The binder covered a patch of loops on BbKI, a Kunitz-type serine protease inhibitor from Bauhinia bauhinioides, where exposed hydrophobic side chains lie among charged and polar ones. Two helices of the 72-residue minibinder rested on this surface. All structures and outcomes described here were computed, and none was measured in an experiment.

Target sequence: SVVVDTNGQPVSNGADAYYLVPVSHGHAGLALAKIGNEAEPRAVVLDPHHRPGLPVRFESPLRINIIKESYFLNIKFGPSSSDSGVWDVIQQDPIGLAVKVTDTKSLLGPFKVEKEGEGYKIVYYPERGQTGLDIGLVHRNDKYYLAVKDGEPCVFKIRKATDE

Starting binder: MKNFTPAEREARIQKVVNIIAELVGELKKNGVPVDKENYNILKRIAAEELVKEGVPPEKKTIDAIVKAAKAR

A model of the two together, with the target as the first chain:
């Protein structure tokens, strides 16, 4: 099925940026945080003080203009021309399999966006052709980290970012 | 690169064929032909997937993968 934004319009393949607005957690926005002694904040979190948060782009290497639930995608922060801010899933104690930004990008990304309840969940595929693992929230140190939490997905509405 | 038996190597190559075949199917469902540009994109994806599987991304292997995937 076609992935749609809050206006019912197809989500574009790379061309537009979108806020991920959680259906719970007070509409907290995506942000980056440090874990431990990291030099730069690279862990993806939901932060109630960052609304609407950092917008993302969804990218498939296929020359198709829109995104469907069946597509393997890269998800990234930043402009379409940048390969910094690309999401990956990395083992990070004590969080577990945390969503973090990296400088390395595969052509075929490890994520899908799948309909869940009144919005969409993000699903991580560590191995293609296998069952995916839901991305949910891990609460540690007064932060909500995006991480694998299978069966307990964080549900987002996808809102097109406008010039603001 | 890992040293695989021929059977192990073939099994890993077949995993990549399956991935590329799924992508070809998506192009077809969307009415998008496997033109020269999409074909080159599929080859680049196949090369990356072969590396992940520990199989050398040689041109003849990549070409065989994409050919097999398109034949499905």
């Amino acid at each position: 099925s076609v992935v749609v934004d809050t206006n019912g319009q197809p989500v574009s393949n790379g061309a537009d940026a979108y806020y991920l607005v959680p259906v719970s957690h007070g509409h907290a926005g995506l942000a980056l945080a440090k874990i431990g002694n990291e030099a730069e904040p690279r862990a993806v979190v939901l932060d109630p003080h960052h609304r609407p948060g950092l917008p993302v782009r969804f990218e498939s290497p296929l020359r198709i203009n829109i995104i469907k639930e069946s597509y393997f995608l890269n998800i990234k922060f930043g402009p379409s021309s940048s390969d910094s801010g690309v999401w990956d899933v990395i083992q990070q104690d004590p969080i577990g399999l945390a969503v973090k930004v990296t400088d390395t990008k595969s052509l075929l990304g490890p994520f899908k966006v799948e309909k869940e309840g009144e919005g969409y969940k993000i699903v991580y595929y560590p191995e293609r052709g296998q069952t995916g693992l839901d991305i949910g929230l891990v609460h540690r140190n007064d932060k909500y980290y995006l991480a694998v939490k299978d069966g307990e997905p964080c549900v987002f509405k996808i809102r097109k970012a406008t010039d603001e | 690169m890992k040293n695989f038996t021929p059977a192990e190597r073939e099994a890993r190559i077949q995993k990549v064929v399956n991935i590329i075949a799924e992508l070809v199917g998506e192009l077809k469902k969307n009415g998008v032909p496997v033109d020269k540009e999409n074909y080159n994109i599929l080859k680049r994806i196949a090369a990356e997937e072969l590396v992940k599987e520990g199989v050398p991304p040689e041109k003849k292997t990549i070409d065989a993968i994409v050919k097999a995937a398109k034949a499905r």

Each mutant was made from, and compared with, the best design so far, called the reference.

E49->F replaced a helix 2 glutamate that formed a salt bridge with the target's R128. With it in place, predicted binding was weaker than for the reference, the starting binder. F49 lay against target L108 and R128, but that nonpolar contact may not have made up for the lost charge pair and for contacts lost with target R63 and I64.

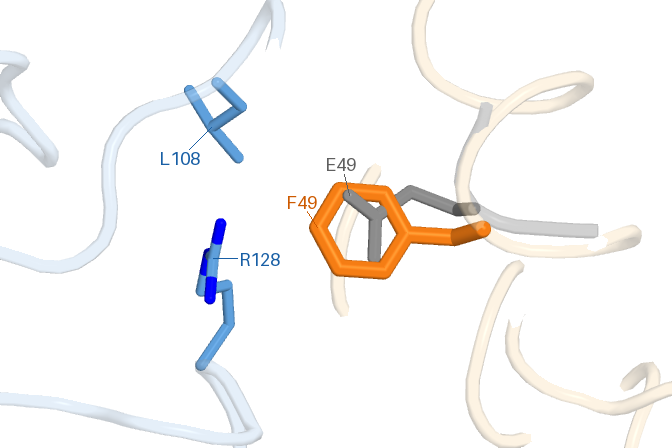
E49->F beside target L108 and R128, with the old side chain gray, the new one orange and target residues blue. Here and below, any dashes link polar atoms that lie close in one sampled model; a bond that most other predictions lack is treated as absent in the text.

E26->Q altered a helix 1 residue that hydrogen-bonded to target S70 and leaned on Y71. Compared with the reference, this binder showed a predicted loss of affinity. Q26 still touched Y71 and bonded to the S70 backbone, but binder L23, L27 and N30 lost contacts with target L62 or I64. The missing charge may have changed how the helix sat.

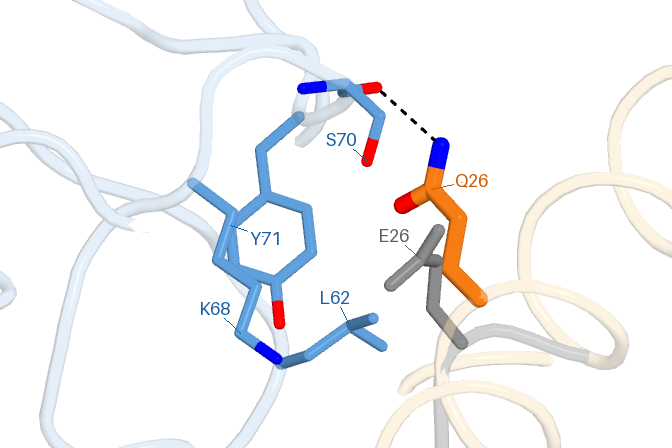
E26->Q with target L62, K68, S70 and Y71.

K29->D/I45->V/E49->F changed a helix 1 lysine with no stable partner, a helix 2 isoleucine touching target P61, L107 and L108, and the glutamate paired with target R128. Modelled binding surpassed that of the reference, and this mutant took its place. D29 reached target K68 and hydrogen-bonded to Y71, V45 retained both leucines, and F49 met L108 and R128. An acid probably suited the neighborhood of K68 better than a lysine did. Since E49->F alone had been unfavorable, the gain apparently needed at least one of its companions.

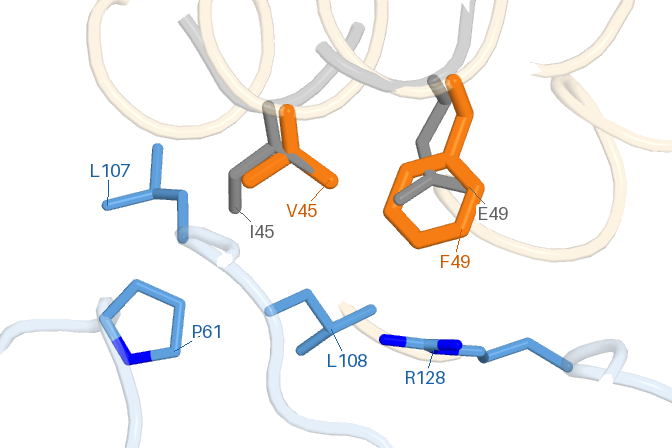
I45->V/E49->F with target P61, L107, L108 and R128.

R44->F exchanged a helix 2 arginine that rested on target L107. It was expected to raise affinity, and the mutant became the reference. F44 only grazed L107, so its own contacts did not explain the gain. The benefit may have arisen on helix 1, where binder E22 gained contacts with target F72 and K112, and binder E26 bonded to the F72 backbone.

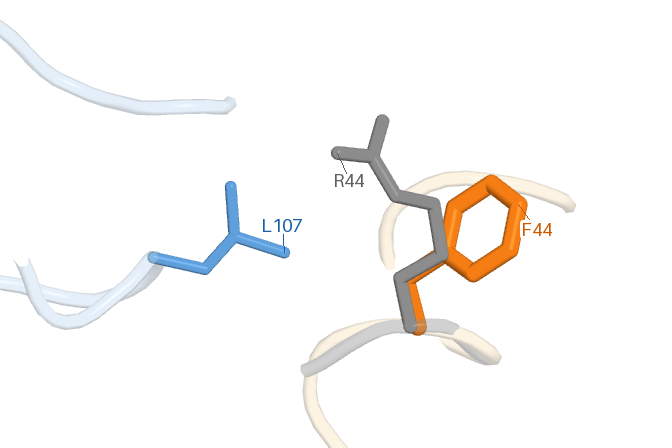
R44->F with target L107.

E37->D/F44->V/V45->M changed helix 2 residues that, respectively, paired with target R63, grazed L107, and touched L107 and L108. Predicted binding was greatly diminished. D37 kept the salt bridge, V44 touched L107 and M45 added target P61, but binder L23 lost target L108, and binder E22 left F72 and K112 for R128. The longer methionine may have crowded the interface, although it was not tested alone.

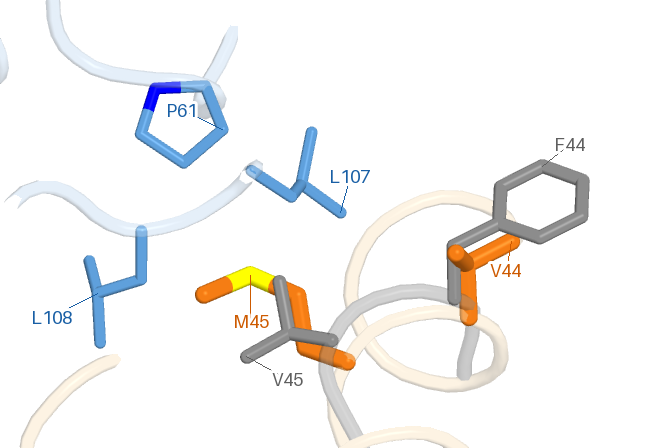
F44->V/V45->M with target P61, L107 and L108.

E22->V removed the helix 1 glutamate that touched target F72 and paired with K112. With valine there, computed binding was about the same as for the reference, which was retained. V22 still lay against F72, suggesting that the salt bridge contributed little.

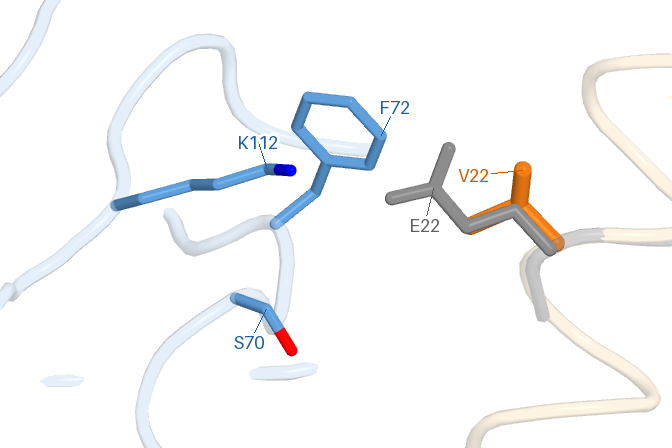
E22->V with target S70, F72 and K112.

K2->G/F44->R/K52->R/P56->E altered two binder loop residues without lasting target contacts, along with F44 near target L107 and K52, on helix 2, near target R128. Relative to the reference, the mutant showed a loss of predicted affinity. R44 rested on L107 again, and R52 remained a positive charge beside R128. The loss may reflect binder E22 parting from target K112 and binder E26 losing its hydrogen bonds to target Y71 and F72, but no single mutation could be blamed.

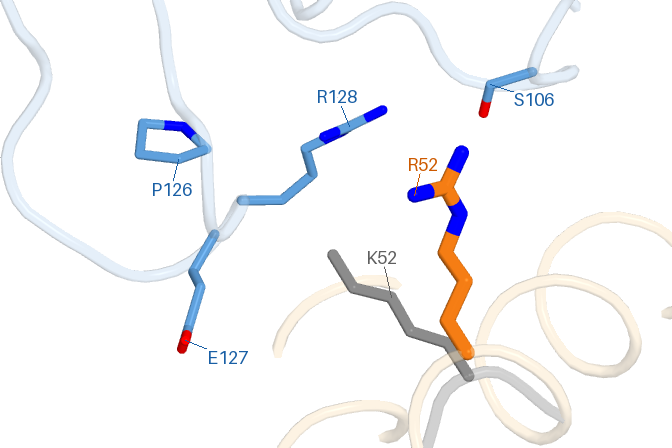
K52->R with target S106, P126, E127 and R128.

N30->A/F44->R/K52->R/P56->E repeated three of those mutations and shortened a helix 1 asparagine that touched target I64 and hydrogen-bonded to Y71 and the I66 backbone. Its modelled binding slightly surpassed that of the reference, and all four mutations were carried forward. A30 scarcely reached I64 and Y71, R44 touched target L107, and E56 stayed off the target. These contacts offered no clear reason for the gain. The difference from the preceding mutant could have come from adding A30, keeping K2, or both.

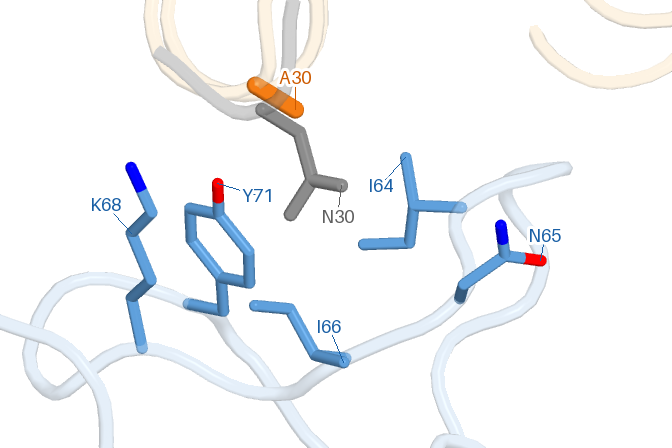
N30->A with target I64, N65, I66, K68 and Y71.

E37->R reversed the charge of the binder residue salt-bridged to target R63. It was expected to leave affinity about intact, and was not adopted. R37 still lay along R63 despite their like charges, which suggested that this salt bridge was dispensable.

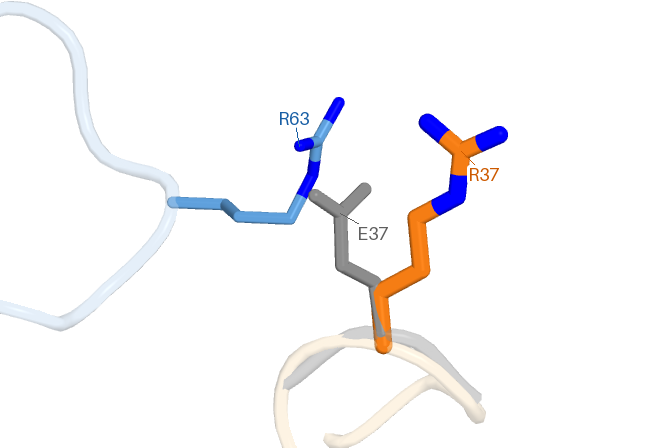
E37->R with target R63.

R44->L replaced the arginine lying on target L107. Predicted binding was preserved, and the reference stayed as it was. L44 made only glancing contact with L107, so neither a positive charge nor close packing seemed necessary here.

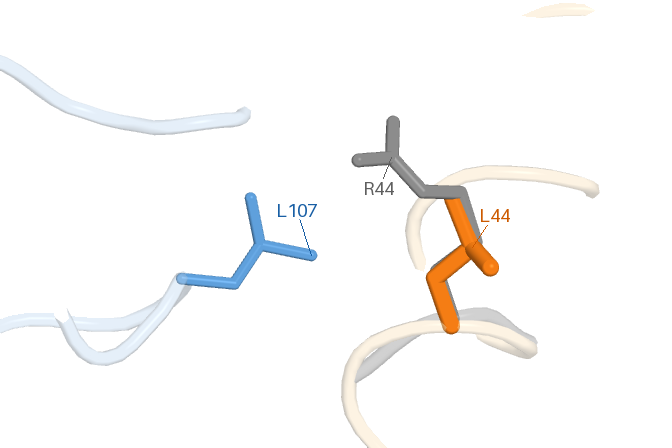
R44->L with target L107.

N38->Y enlarged a helix 2 asparagine that touched target R63 and hydrogen-bonded to its backbone. With tyrosine in place, computed binding was far weaker than for the reference. Y38 touched both target L62 and R63 and bonded to their backbones, yet binder E26 lost its bond to target F72, and binder D29 lost its hydrogen bond and salt bridge to target K68. The large ring probably made room for itself at the expense of helix 1.

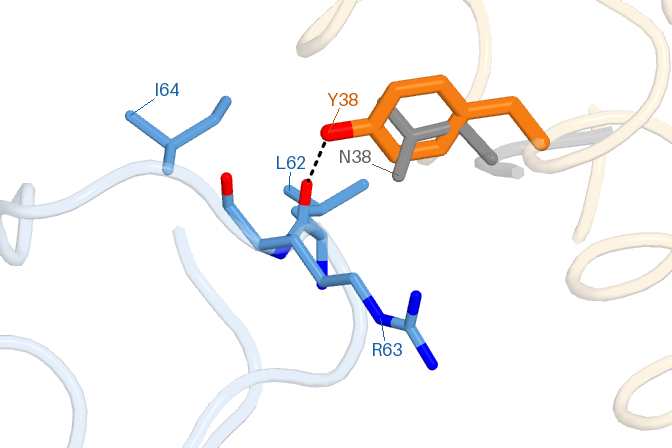
N38->Y with target L62, R63 and I64.

D29->F/A30->L/V32->I/R44->W replaced the aspartate bonded to target K68 and Y71, two small residues at the fringe of target I64, and the arginine on target L107. Against the reference, this binder showed a large predicted loss of affinity. F29 touched K68, L30 and the loop residue I32 touched I64, and W44 touched L107. The added hydrophobic bulk apparently could not replace the polar bonds of D29 and the contacts lost with target F72, though the mutations were not separated.

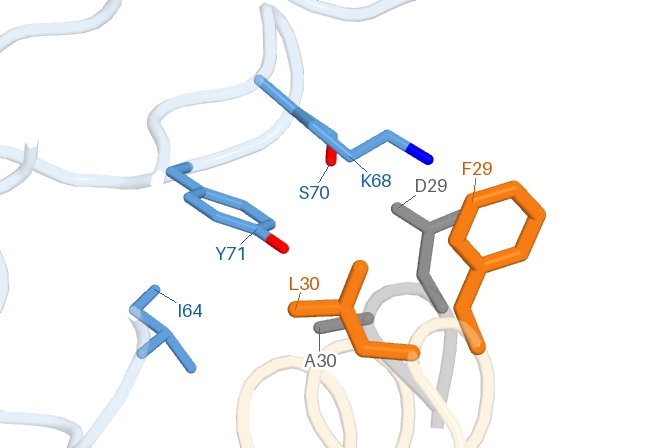
D29->F/A30->L with target I64, K68, S70 and Y71.

D29->F/E37->Y/I41->V changed the same aspartate, the glutamate paired with target R63, and a helix 2 isoleucine spanning target P61, L62 and R63. Modelled binding trailed that of the reference. F29 kept only a backbone hydrogen bond to target K68, Y37 lay on R63 without a salt bridge, and V41 no longer reached R63. Given the earlier tolerance at position 37, the other two mutations were the likelier causes.

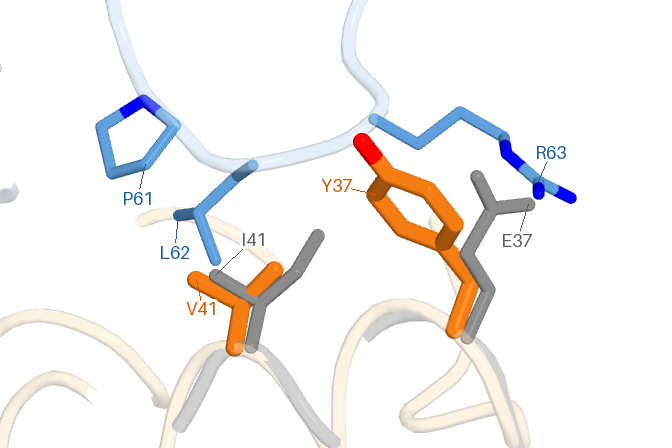
E37->Y/I41->V with target P61, L62 and R63.

E37->D, now on its own, shortened the acid paired with target R63. It was expected to leave affinity essentially unchanged, and E37 was kept. D37 hardly reached R63, again implying that this pairing mattered little, and that the earlier large loss with D37 owed more to positions 44 and 45.

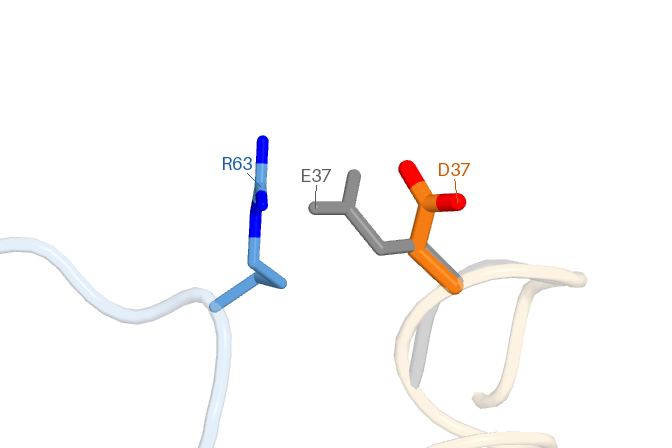
E37->D with target R63.

E26->Q was revisited in the current reference, where the glutamate touched target Y71 and bonded to the F72 backbone. Predicted binding was slightly diminished. Q26 kept Y71 but bonded to the backbone of target S70 instead. An amide can donate a hydrogen bond where a carboxylate only accepts, which may have favored this different and apparently less useful arrangement.

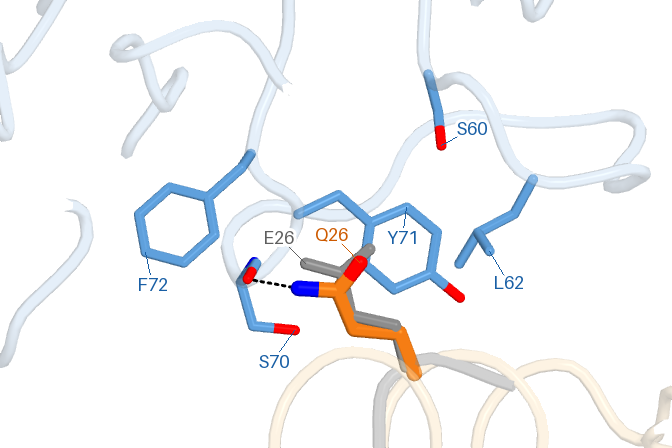
E26->Q with target S60, L62, S70, Y71 and F72.

D29->V/E37->Y/F49->Y replaced the aspartate held by target K68 and Y71, the glutamate on target R63, and the phenylalanine against target L108 and R128. With these in place, computed binding was far weaker than for the reference. V29 kept contact and a backbone bond with K68 but lost the salt bridge and the Y71 bond. Y37 stayed on R63, while Y49 only brushed its partners. Losing the acid and adding a hydroxyl beside L108 may both have contributed.

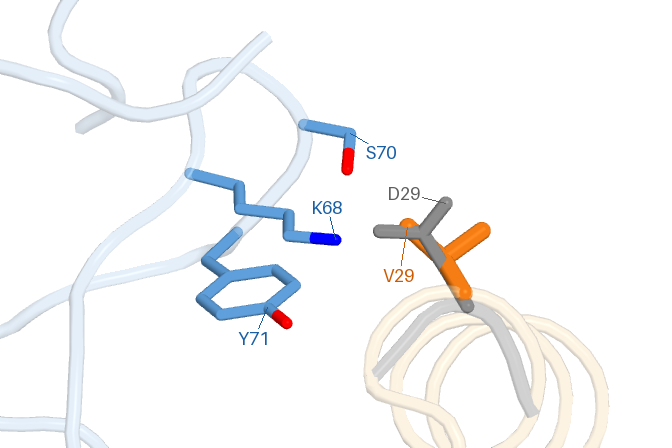
D29->V with target K68, S70 and Y71.

L23->F enlarged a helix 1 leucine seated against target L62 and L108. Compared with the reference, the mutant showed a large loss of predicted affinity. F23 touched target P61 and L62 but left L108, and binder E22, D29 and N38 also lost contacts. The ring probably fitted poorly in the space leucine had filled, disturbing both helices.

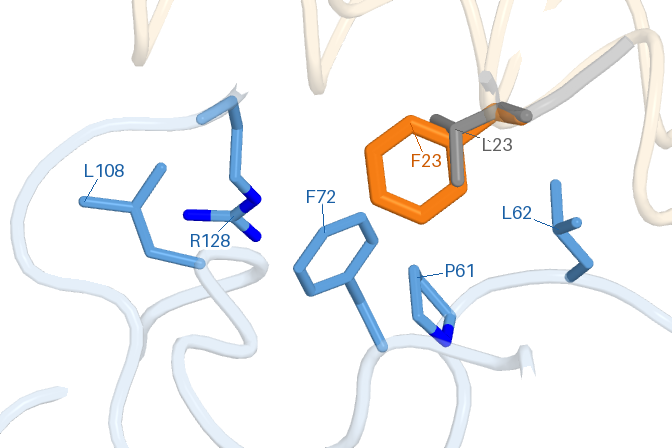
L23->F with target P61, L62, F72, L108 and R128.

The best design overall carried K29->D/N30->A/I45->V/E49->F/K52->R/P56->E relative to the start. Its predicted binding was far better than the starting binder's, and its interface was modelled with confidence.

Its sequence: MKNFTPAEREARIQKVVNIIAELVGELKDAGVPVDKENYNILKRVAAEFLVREGVEPEKKTIDAIVKAAKAR

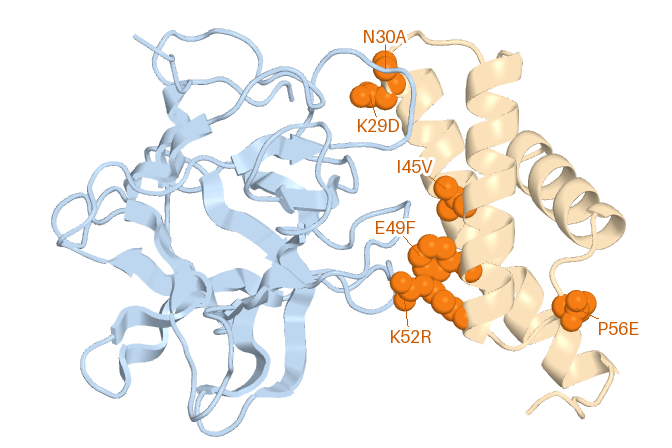
The whole final complex, with the target pale blue, the binder pale orange and side chains that differ from the start as orange spheres.

The predictions favored moderately sized aliphatic side chains over the target's P61, L62, L107 and L108, supplied by binder L23, I41 and V45, although only L23 was probed alone. Beside them, binder F49 covered target L108 and R128, but was favored only in combination. The preferred polar residues on the binder were glutamate at 26 for the target's F72 backbone, a compact asparagine at 38 for its R63 backbone and, judging from combined mutations, aspartate at 29 for its K68 and Y71. Binder positions 22, 37 and 44 were more permissive: the salt bridges at 22 and 37 appeared optional, and phenylalanine at 44 helped in one background. The models argued against aromatic rings at 23 or 38, glutamine at 26, and combinations placing a hydrophobic residue at 29 or methionine at 45. A larger side chain that gained local contacts often fared worse when contacts elsewhere gave way.